The target is an HTH hxlR-type domain-containing protein from Bacteria, and its sequence here may be one domain of a longer protein. HxlR-type proteins are DNA-binding transcription regulators.

Target sequence: MKFPLPPVQTDAHAERCPVRDVLDCIGDRWSLLTLAALSNGTLRFTRLKHAIGDISARMLAQTLRVLERDGYVLRQVYPTIPPKVEYTLTALGRSLLVKIIPLIEWAGKNHPRIRKARKTYVPPAANPAL

The binder is a nanobody, a single antibody domain that reaches its target mostly through three loops, CDR1, CDR2 and CDR3. Residues are numbered sequentially along each chain shown.

Starting binder sequence: QVKLEESGGGSVQTGGSLRLTCAASGRTSSYMSYGWFRQAPGKEREFVSGISGNGDDTGYADSVKGRFTISRDNAKNTVDLQMNSLKPEDTAIYYCAAHLFPLFIVSEEFYSYWGQGTQVTVSS

Computed backbone of the complex, before any changes:
């Protein structure tokens, strides 16, 4: 028996912080691209790799393991000869994607404004005594 | 601020063919993905076909697989839908849609840009 709810102060901040967990997912382009590809339907590994494009098989396998661990992707094995393995976006994974894709489109629309701000930025005067 | 304009709709007999073209203008990008959606009278709008930003990956609704082909021409900023072996159930208003994400998505809610639609009518 190991499942009483832990007190908040006993959690490692990074391991129990729900905002950080989500930021780690959206900060990893392979995770987001994998979720988006699976939002279109259940896919086998090679079809998923093709849909994403420039991802290595090793990276996709690693990405899928993390997404399955976190409940965003369901891995299904069918007893055929040879066995089929398929990946499906879960309801949880879809609910995350619905929130994130509009953010990415905002970033794309506003990138010229961000670059313009960078060009005109003057850093504060440095004080090397620190 | 991308504008999408569909053309190529019209009337055709069962078994005929039509080619729809979606012309994109404004601040387009080669990373944009496109989808074709359609809405028959009294029905919800549904996904027909999609093409990802680099044009390597395409997708089709089961009802149109093998009959419809999506393609894009980045030099012309166009996306075409070749529709062969048309059936009366293909009768609908066809819409071109686009978003800045590099993969097509079958769910219409993710698309930021929409054309006004073009009518396709397939008679018996």
């Amino acid at each position: 028996m190991k499942f009483p709810l832990p007190p908040v102060q006993t959690d490692a901040h990074a391991e129990r912080c729900p905002v950080r967990d989500v930021l780690d997912c959206i900060g990893d382009r392979w995770s987001l691209l994998t979720l988006a590809a699976l939002s279109n339907g259940t896919l086998r590994f090679t079809r998923l790799k093709h849909a994403i494009g420039d991802i290595s098989a090793r990276m996709l396998a690693q990405t899928l393991r993390v997404l399955e661990r976190d409940g965003y992707v369901l891995r299904q094995v069918y007893p055929t000869i040879p066995p089929k393995v398929e990946y499906t976006l879960t309801a949880l994974g879809r609910s995350l994607l619905v929130k994130i894709i509009p953010l990415i489109e905002w970033a794309g629309k506003n990138h010229p404004r961000i670059r313009k701000a960078r060009k005109t930025y003057v850093p504060p005067a440095a004080n090397p005594a620190l | 601020q991308v504008k999408l304009e569909e053309s190529g709709g019209g009337s055709v007999q069962t078994g005929g063919s039509l080619r729809l073209t979606c012309a994109a203008s404004g601040r387009t990008s080669s990373y944009m993905s496109y989808g074709w959606f359609r809405q028959a009278p009294g029905k919800e709008r549904e996904f027909v076909s999609g093409i990802s930003g680099n044009g390597d990956d395409t997708g089709y609704a089961d009802s149109v697989k093998g009959r419809f082909t999506i393609s894009r021409d980045n030099a012309k900023n166009t996306v075409d839908l070749q529709m062969n072996s048309l059936k009366p159930e293909d009768t609908a208003i066809y819409y071109c849609a686009a978003h800045l994400f590099p993969l097509f998505i079958v769910s219409e809610e993710f698309y930021s840009y929409w054309g006004q639609g073009t009518q396709v009518t397939v008679s018996s």

No laboratory test stands behind any of this: the structures and the effects on binding alike are computed by models.

The site is a helical surface on the target. Its middle is greasy, with L32, L33, A36, A37, V98, I101 and I104, while N40, R47, E105 and K109 supply polar or charged spots. The starting binder covers it mainly with CDR3. There, F101 lies against L32, L33, A36 and I104, L103 against L33 and A37, and F110 against V98 and I101. L100 touches G108 and K109, and Y113 also rests on K109. F104 and V106 both sit on N40 and bond to it through their own backbones, while S112 hydrogen-bonds to E105. From CDR2, D57 forms a salt bridge with R47.

Each design below alters the best one so far, called the working design.

Problem: D57P replaces an acidic CDR2 residue with rigid, uncharged proline. What does that do?

Solution: The design scores below the working design, which stays unchanged. D57 pairs with the target's R47, whereas P57 only rests against A51. Proline has no charge to offer an arginine, which probably accounts for part of the drop. Some CDR3 contacts shift too, with F104 losing its hold on N40.

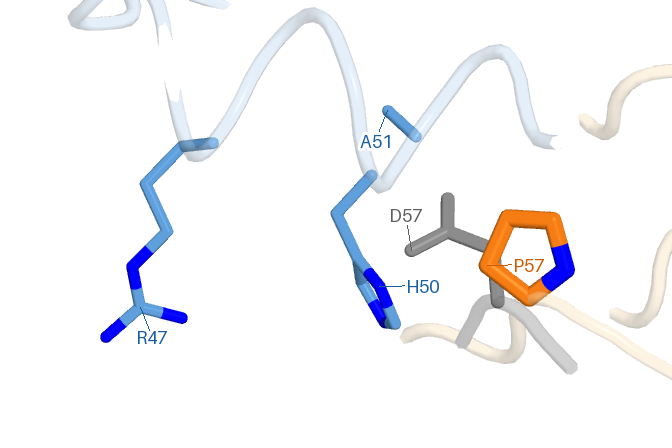
D57P with the target's R47, H50 and A51; the old side chain is gray, the new one orange and the target's residues blue. Throughout, dashed lines are the polar contacts of just the one model drawn; the description keeps to bonds found in a majority of the models.

Problem: D56N/V106K removes a charge in CDR2 and puts a long, positively charged side chain in CDR3. Do the two substitutions help together?

Solution: They are predicted to strengthen binding, and the pair becomes the working design. Residue 56 has no lasting contact with the target before or after. K106 keeps V106's backbone hydrogen bond to N40 and its contact with that residue, and its side chain adds a hydrogen bond to N40's backbone. That extra polar contact may explain the gain, but the substitutions came together, so the credit can't be assigned.

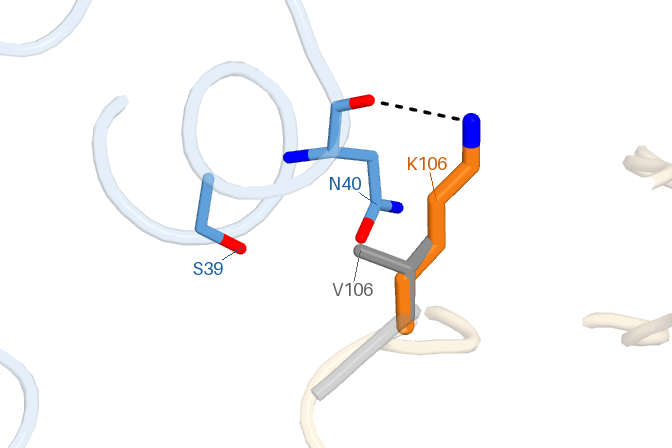
V106K with the target's S39 and N40.

Problem: T58L/F110V makes a CDR2 position greasier and trims an aromatic ring in CDR3 to a small side chain. What is the net effect?

Solution: Binding is predicted to weaken, so the working design is kept. F110 lies across the target's L97 and I101, while V110 reaches only I101. T58 has just a glancing contact with R47, and L58 has none that lasts. E109 also loses I101. A smaller side chain covering less of a greasy surface is a likely reason, although the pair doesn't separate the two effects.

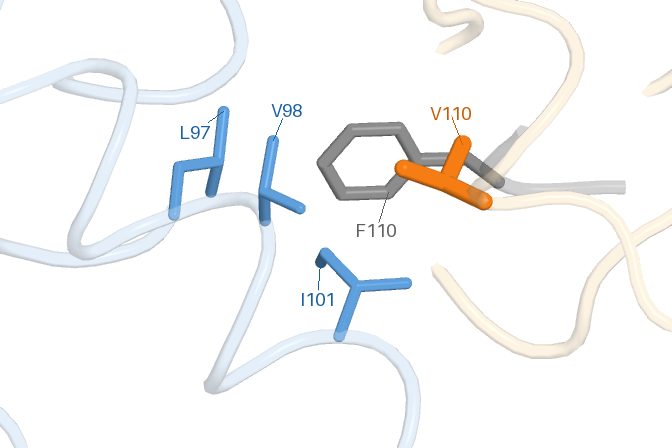
F110V with the target's L97, V98 and I101.

Problem: L103F/I105F places two aromatic rings in the middle of CDR3. Does the greasy surface welcome them?

Solution: This design scores far below the working design and is dropped. F103 still meets L33 and A37 and adds A36 and A51, but gives up I52. F105 settles on A36, where I105 had only light contact with A36, S39 and N40. Meanwhile D57 loses its salt bridge with R47, and E109 loses I101. The added bulk may push neighbouring parts of the binder out of place, though which ring matters more is unknown.

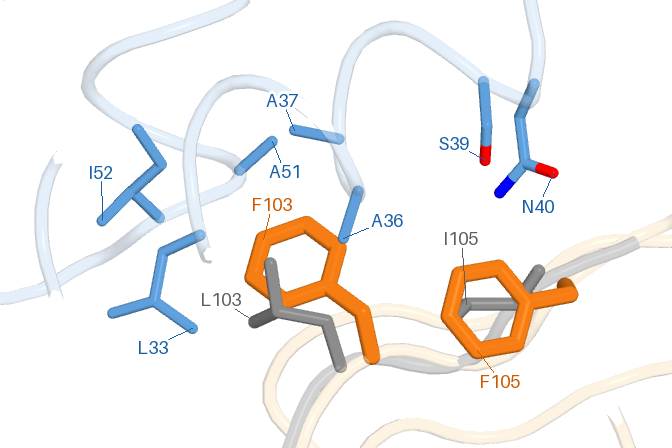
L103F and I105F with the target's L33, A36, A37, S39, N40, A51 and I52.

Problem: I105L swaps one greasy CDR3 side chain for another of the same size but different branching. Is so small a change noticed?

Solution: It is predicted to weaken binding badly, and the working design stands. I105 makes only light contact with the target's A36, S39 and N40. The model gives no reliable placement for the L105 variant, so its contacts can't explain the fall. The position may be sensitive to side-chain shape, but that is only an inference.

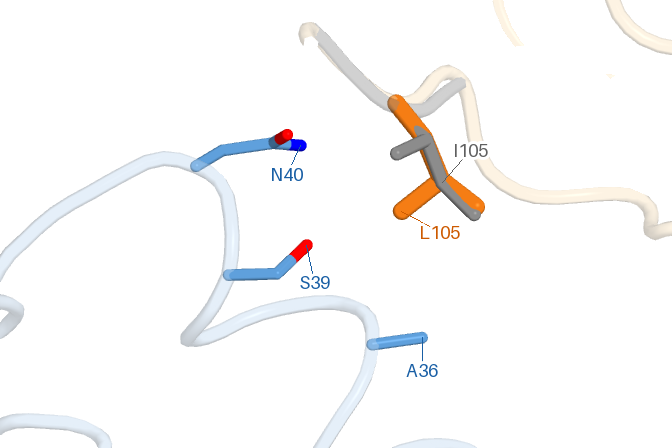
I105L, laid onto the earlier design's pose, with the target's A36, S39 and N40.

Problem: L103F/I105V enlarges one CDR3 side chain and shortens another close by. Can the two changes balance?

Solution: The pair lands far below the working design, which is retained. L103 had been nestled against L33, A37 and I52, with I105 lightly touching A36, S39 and N40. No trustworthy pose is available for the variant, so what replaces those contacts is unknown. Nor can the loss be pinned on either substitution.

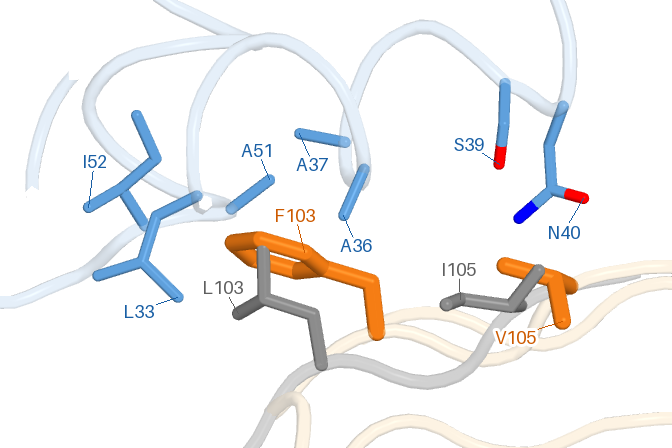
L103F and I105V with the target's L33, A36, A37, S39, N40, A51 and I52.

Problem: S33G strips the side chain from a CDR1 residue. Does it matter?

Solution: It does: the design scores below the working design and isn't carried forward. Residue 33 has no lasting contact with the target in either version, so any effect must be indirect. F101 loses L32 and L33, even as L100 gains I104, L103 gains A36 and E109 forms a salt bridge with R94. Glycine is the most flexible residue, so the binder's loops may be held less firmly.

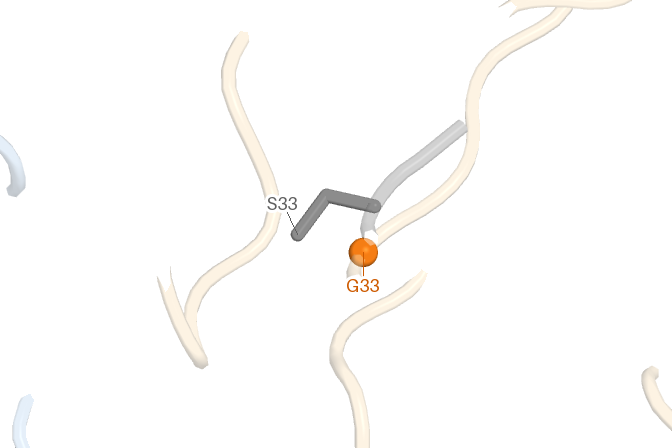
S33G, with no target residue close enough to be drawn.

Problem: F110L exchanges an aromatic ring in CDR3 for a smaller, still greasy side chain. Is greasiness enough?

Solution: Predicted binding weakens, and the working design remains in place. F110 spans L97 and I101, but L110 touches V98 instead, and E109 also loses I101. The character of the side chain is preserved while its size and flat ring are not, which suggests that this patch favors the larger aromatic surface.

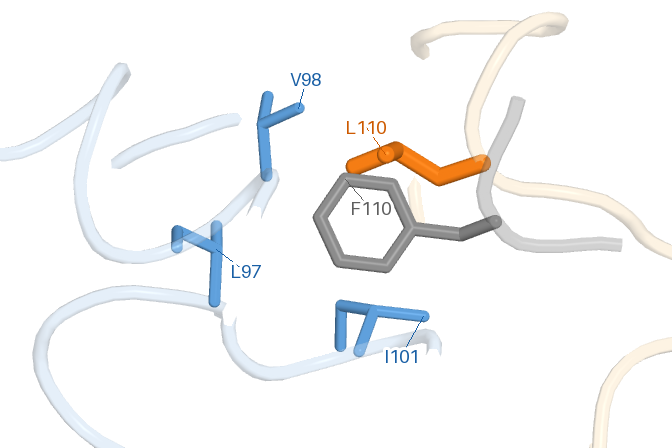
F110L with the target's L97, V98 and I101.

Problem: L100W puts the largest natural side chain near the start of CDR3. Is there room for it?

Solution: Yes, by this prediction: the design scores above the working design and takes its place. L100 only grazes the target's I104 and G108, whereas W100 rests firmly on G108. A broad aromatic ring can cover more surface than leucine, and glycine has no side chain to get in its way, so better coverage is a reasonable explanation.

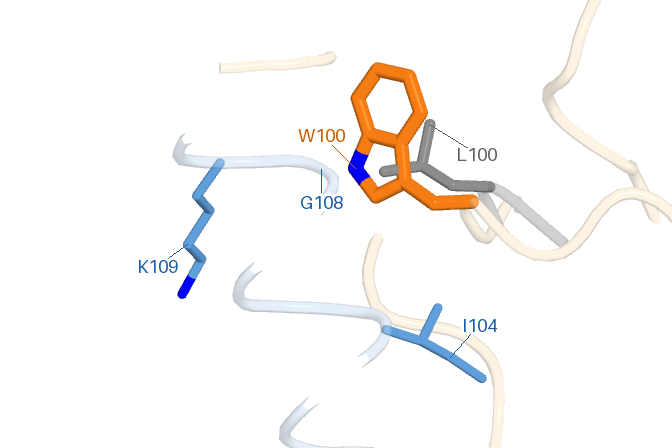
L100W with the target's I104, G108 and K109.

Problem: F104L removes an aromatic ring from CDR3 but leaves a greasy side chain. What becomes of the contact there?

Solution: The design falls far below the working design and is set aside. The backbone hydrogen bond to N40 survives, since it doesn't depend on the side chain, but the ring's contact with N40 disappears. Elsewhere, D57 loses R47, F101 loses L33 and E109 trades I101 for a salt bridge with R94. Leucine is probably too small to replace the ring, though the wider rearrangement may contribute.

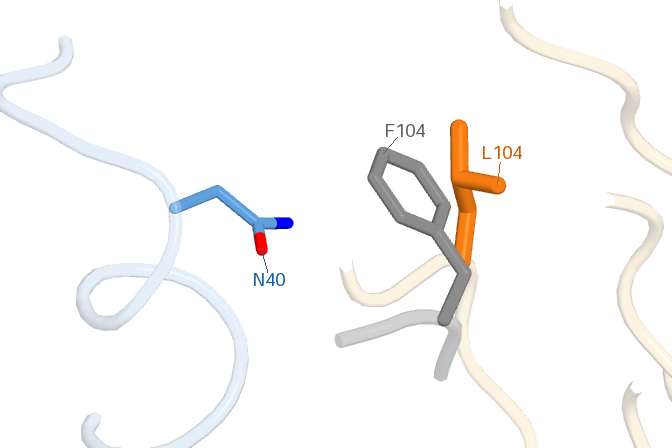
F104L with the target's N40.

Problem: W100S puts a small polar residue where the tryptophan stands in CDR3. Could new hydrogen bonds make up for lost surface?

Solution: Apparently not, as binding is predicted to weaken greatly, and the working design keeps W100. S100 hydrogen-bonds to E105 through both its backbone and its side chain, yet the broad contact with G108 is gone. F101 gains I101 while E109 loses it. The likeliest reading is that the tryptophan's large surface is worth more here than serine's polar contacts.

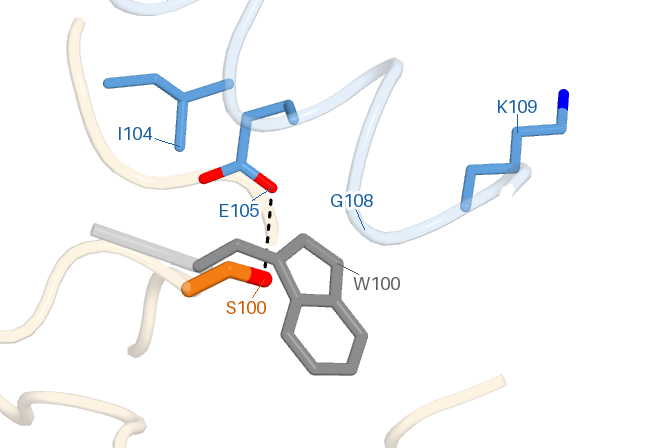
W100S with the target's I104, E105, G108 and K109.

Problem: K106D turns a long positive side chain in CDR3 into a short negative one. How does the site respond?

Solution: The design is far worse by prediction, and K106 stays in the working design. K106 holds N40 through backbone and side-chain hydrogen bonds as well as direct contact. The pose of the D106 variant is too uncertain to say which of these survive. Aspartate is shorter and opposite in charge, so it may fail to replace lysine's side-chain bond.

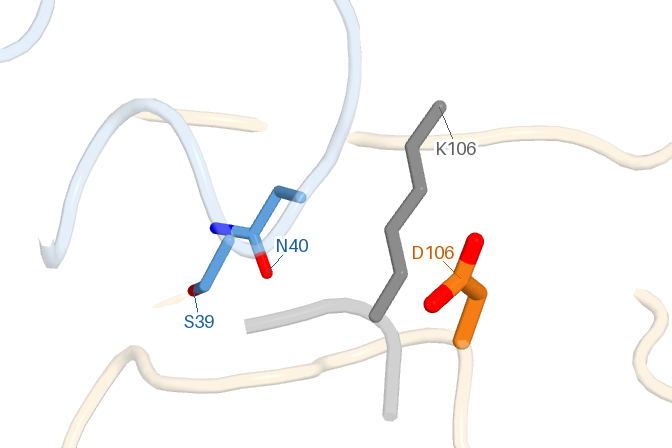
K106D with the target's S39 and N40.

Problem: E109R reverses a charge in CDR3, from negative to positive. Which does the target prefer?

Solution: Arginine is predicted to strengthen binding, and E109R joins the working design. E109 touches only I101, while R109 lies along both V98 and I101. Those are greasy residues, so the benefit may come from the long carbon chain of arginine, from removing a negative charge beside them, or from both.

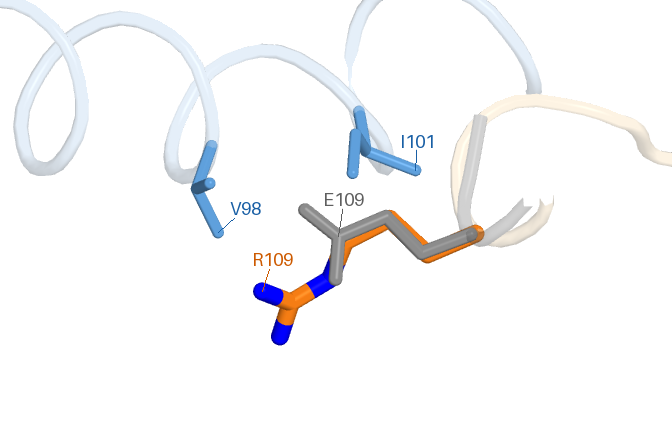
E109R with the target's V98 and I101.

Problem: F101T replaces a CDR3 phenylalanine with a small, partly polar side chain. How much rests on the ring?

Solution: A great deal, it seems: the design scores far below the working design, and F101 is kept. F101 touches L32, L33, A36, I100 and I104, but T101 retains only I104. R27 also loses its hydrogen bond to G108's backbone. Threonine is too small to fill the space of a phenylalanine, and the lost greasy contact fits the large drop.

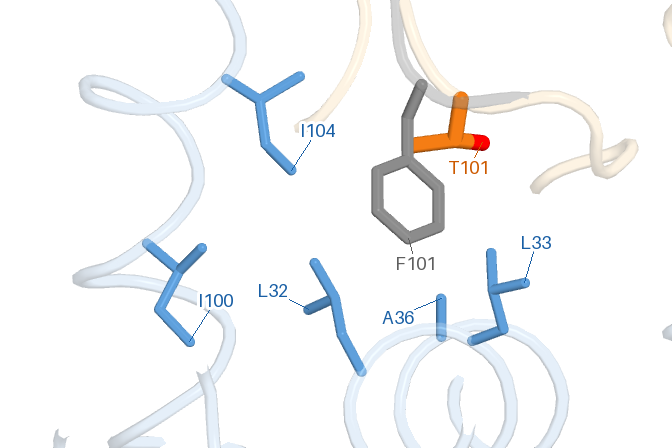
F101T with the target's L32, L33, A36, I100 and I104.

Problem: Y113W enlarges an aromatic residue near the end of CDR3. Does more ring mean more binding?

Solution: Not here: binding is predicted to weaken, and the working design is unchanged. Neither Y113 nor W113 keeps a lasting contact with the target. The one recorded difference is that R27 loses its hydrogen bond to G108's backbone. That may contribute, but the contacts offer no fuller explanation.

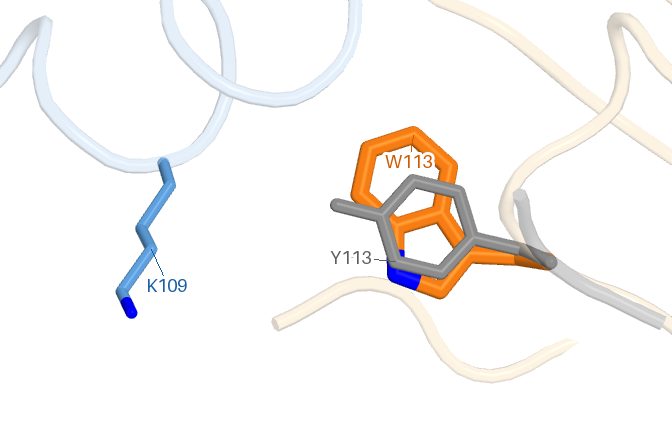
Y113W with the target's K109.

Problem: D57F trades the small acidic residue in CDR2 for a large aromatic one. Can contact area replace charge?

Solution: The design does far worse than the working design, so D57 remains. In the current pose, D57 hydrogen-bonds to H50 and rests on A51. F57 touches R47, H50 and A51, but the hydrogen bond is lost, and L103 lets go of L33 and I52 while gaining A36. Phenylalanine can't supply the polar bond, and its bulk may disturb the neighbouring loop.

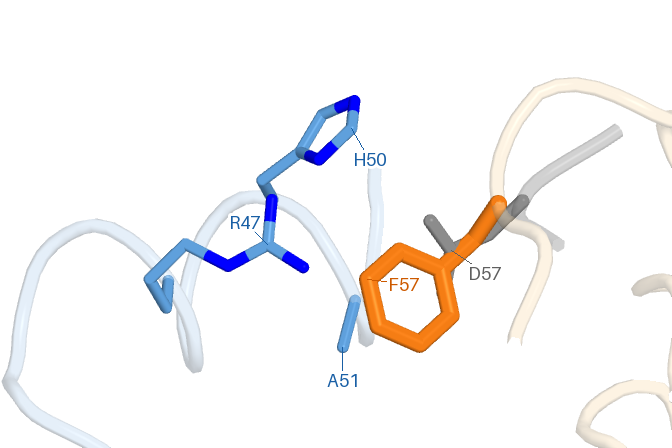
D57F with the target's R47, H50 and A51.

Problem: R27K/F101Y makes two conservative changes, one positive residue for another in CDR1 and one aromatic for another in CDR3. Are they tolerated?

Solution: Only in part: the pair scores below the working design and is not adopted. R27 hydrogen-bonds to G108's backbone and rests on P112, while K27 has only slight contact with P112. Y101 keeps most of F101's contacts and adds a hydrogen bond to L33's backbone, but loses I100. P102 also loses L33, and L103 loses I52. The weaker hold at residue 27 may matter, but the two effects can't be separated.

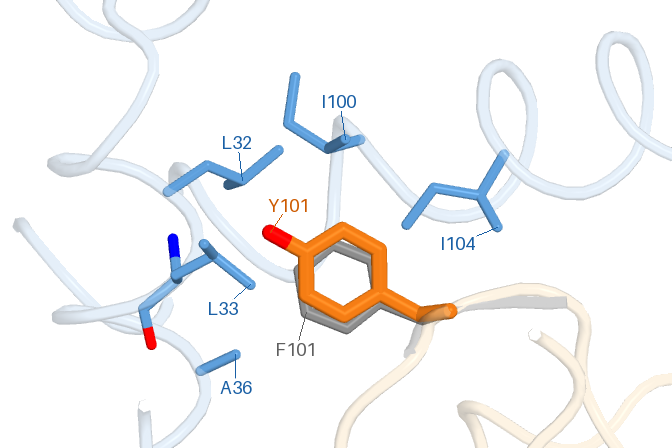
F101Y with the target's L32, L33, A36, I100 and I104.

Problem: R109L removes a positive charge from CDR3 and leaves a shorter, greasy side chain. Is the charge needed?

Solution: The design scores level with the working design, so R109 is kept. R109 lies along V98 and I101, while L109 only brushes I101. Less contact brings no predicted penalty, which suggests that the positive charge isn't essential. Both residues lack glutamate's negative charge, the simplest feature they share.

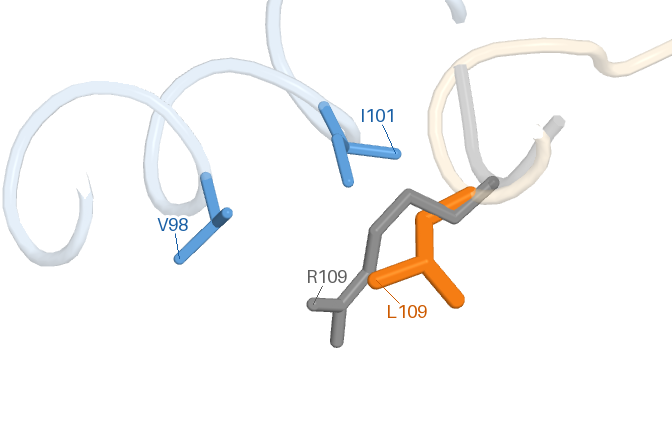
R109L with the target's V98 and I101.

The overall best is therefore the working design that carries D56N/L100W/V106K/E109R. It is predicted to bind far better than the starting design, and the model is confident of its interface.

Final binder sequence: QVKLEESGGGSVQTGGSLRLTCAASGRTSSYMSYGWFRQAPGKEREFVSGISGNGNDTGYADSVKGRFTISRDNAKNTVDLQMNSLKPEDTAIYYCAAHWFPLFIKSERFYSYWGQGTQVTVSS

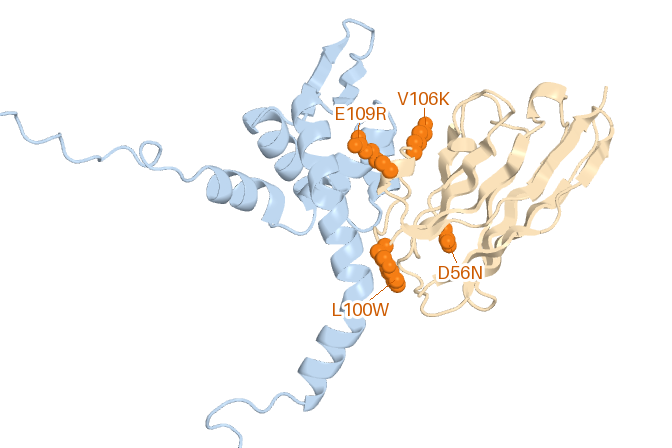
The whole final complex, with the target in pale blue, the binder in pale orange and the side chains that differ from the start as orange spheres.

What does this target want from a binder? The predictions favor a CDR3 that lays large, greasy side chains over the helices. F101 is central, covering L32, L33, A36, I100 and I104: threonine there is far worse, and tyrosine also falls short, though only when paired with R27K. F110 should stay aromatic over L97, V98, I101 and I104, since leucine is worse, as is valine alongside T58L. F104 is best kept on N40, and tryptophan suits position 100 beside G108, better than leucine and much better than serine.

Size alone isn't the rule. I105 is best left as it is, since even leucine costs a great deal. L103 sits well against L33, A37 and I52, and phenylalanine there appears only in pairs that fail badly, so its own effect is unknown.

Polar side chains earn a place where they have a partner. D57 is favored over proline and phenylalanine near R47 and H50. K106 suits N40 far better than aspartate does, while its advantage over valine was seen only together with D56N. R27 reaches G108's backbone and is worth keeping, though its replacement was never judged alone. At position 109, arginine and leucine look equal, and glutamate is the one to avoid.

Residues without direct contact deserve care as well: S33G and Y113W both lower the prediction. The safest course the predictions suggest is to protect the greasy core, keep the polar contacts around it, and avoid shrinking the aromatic residues that hold it together.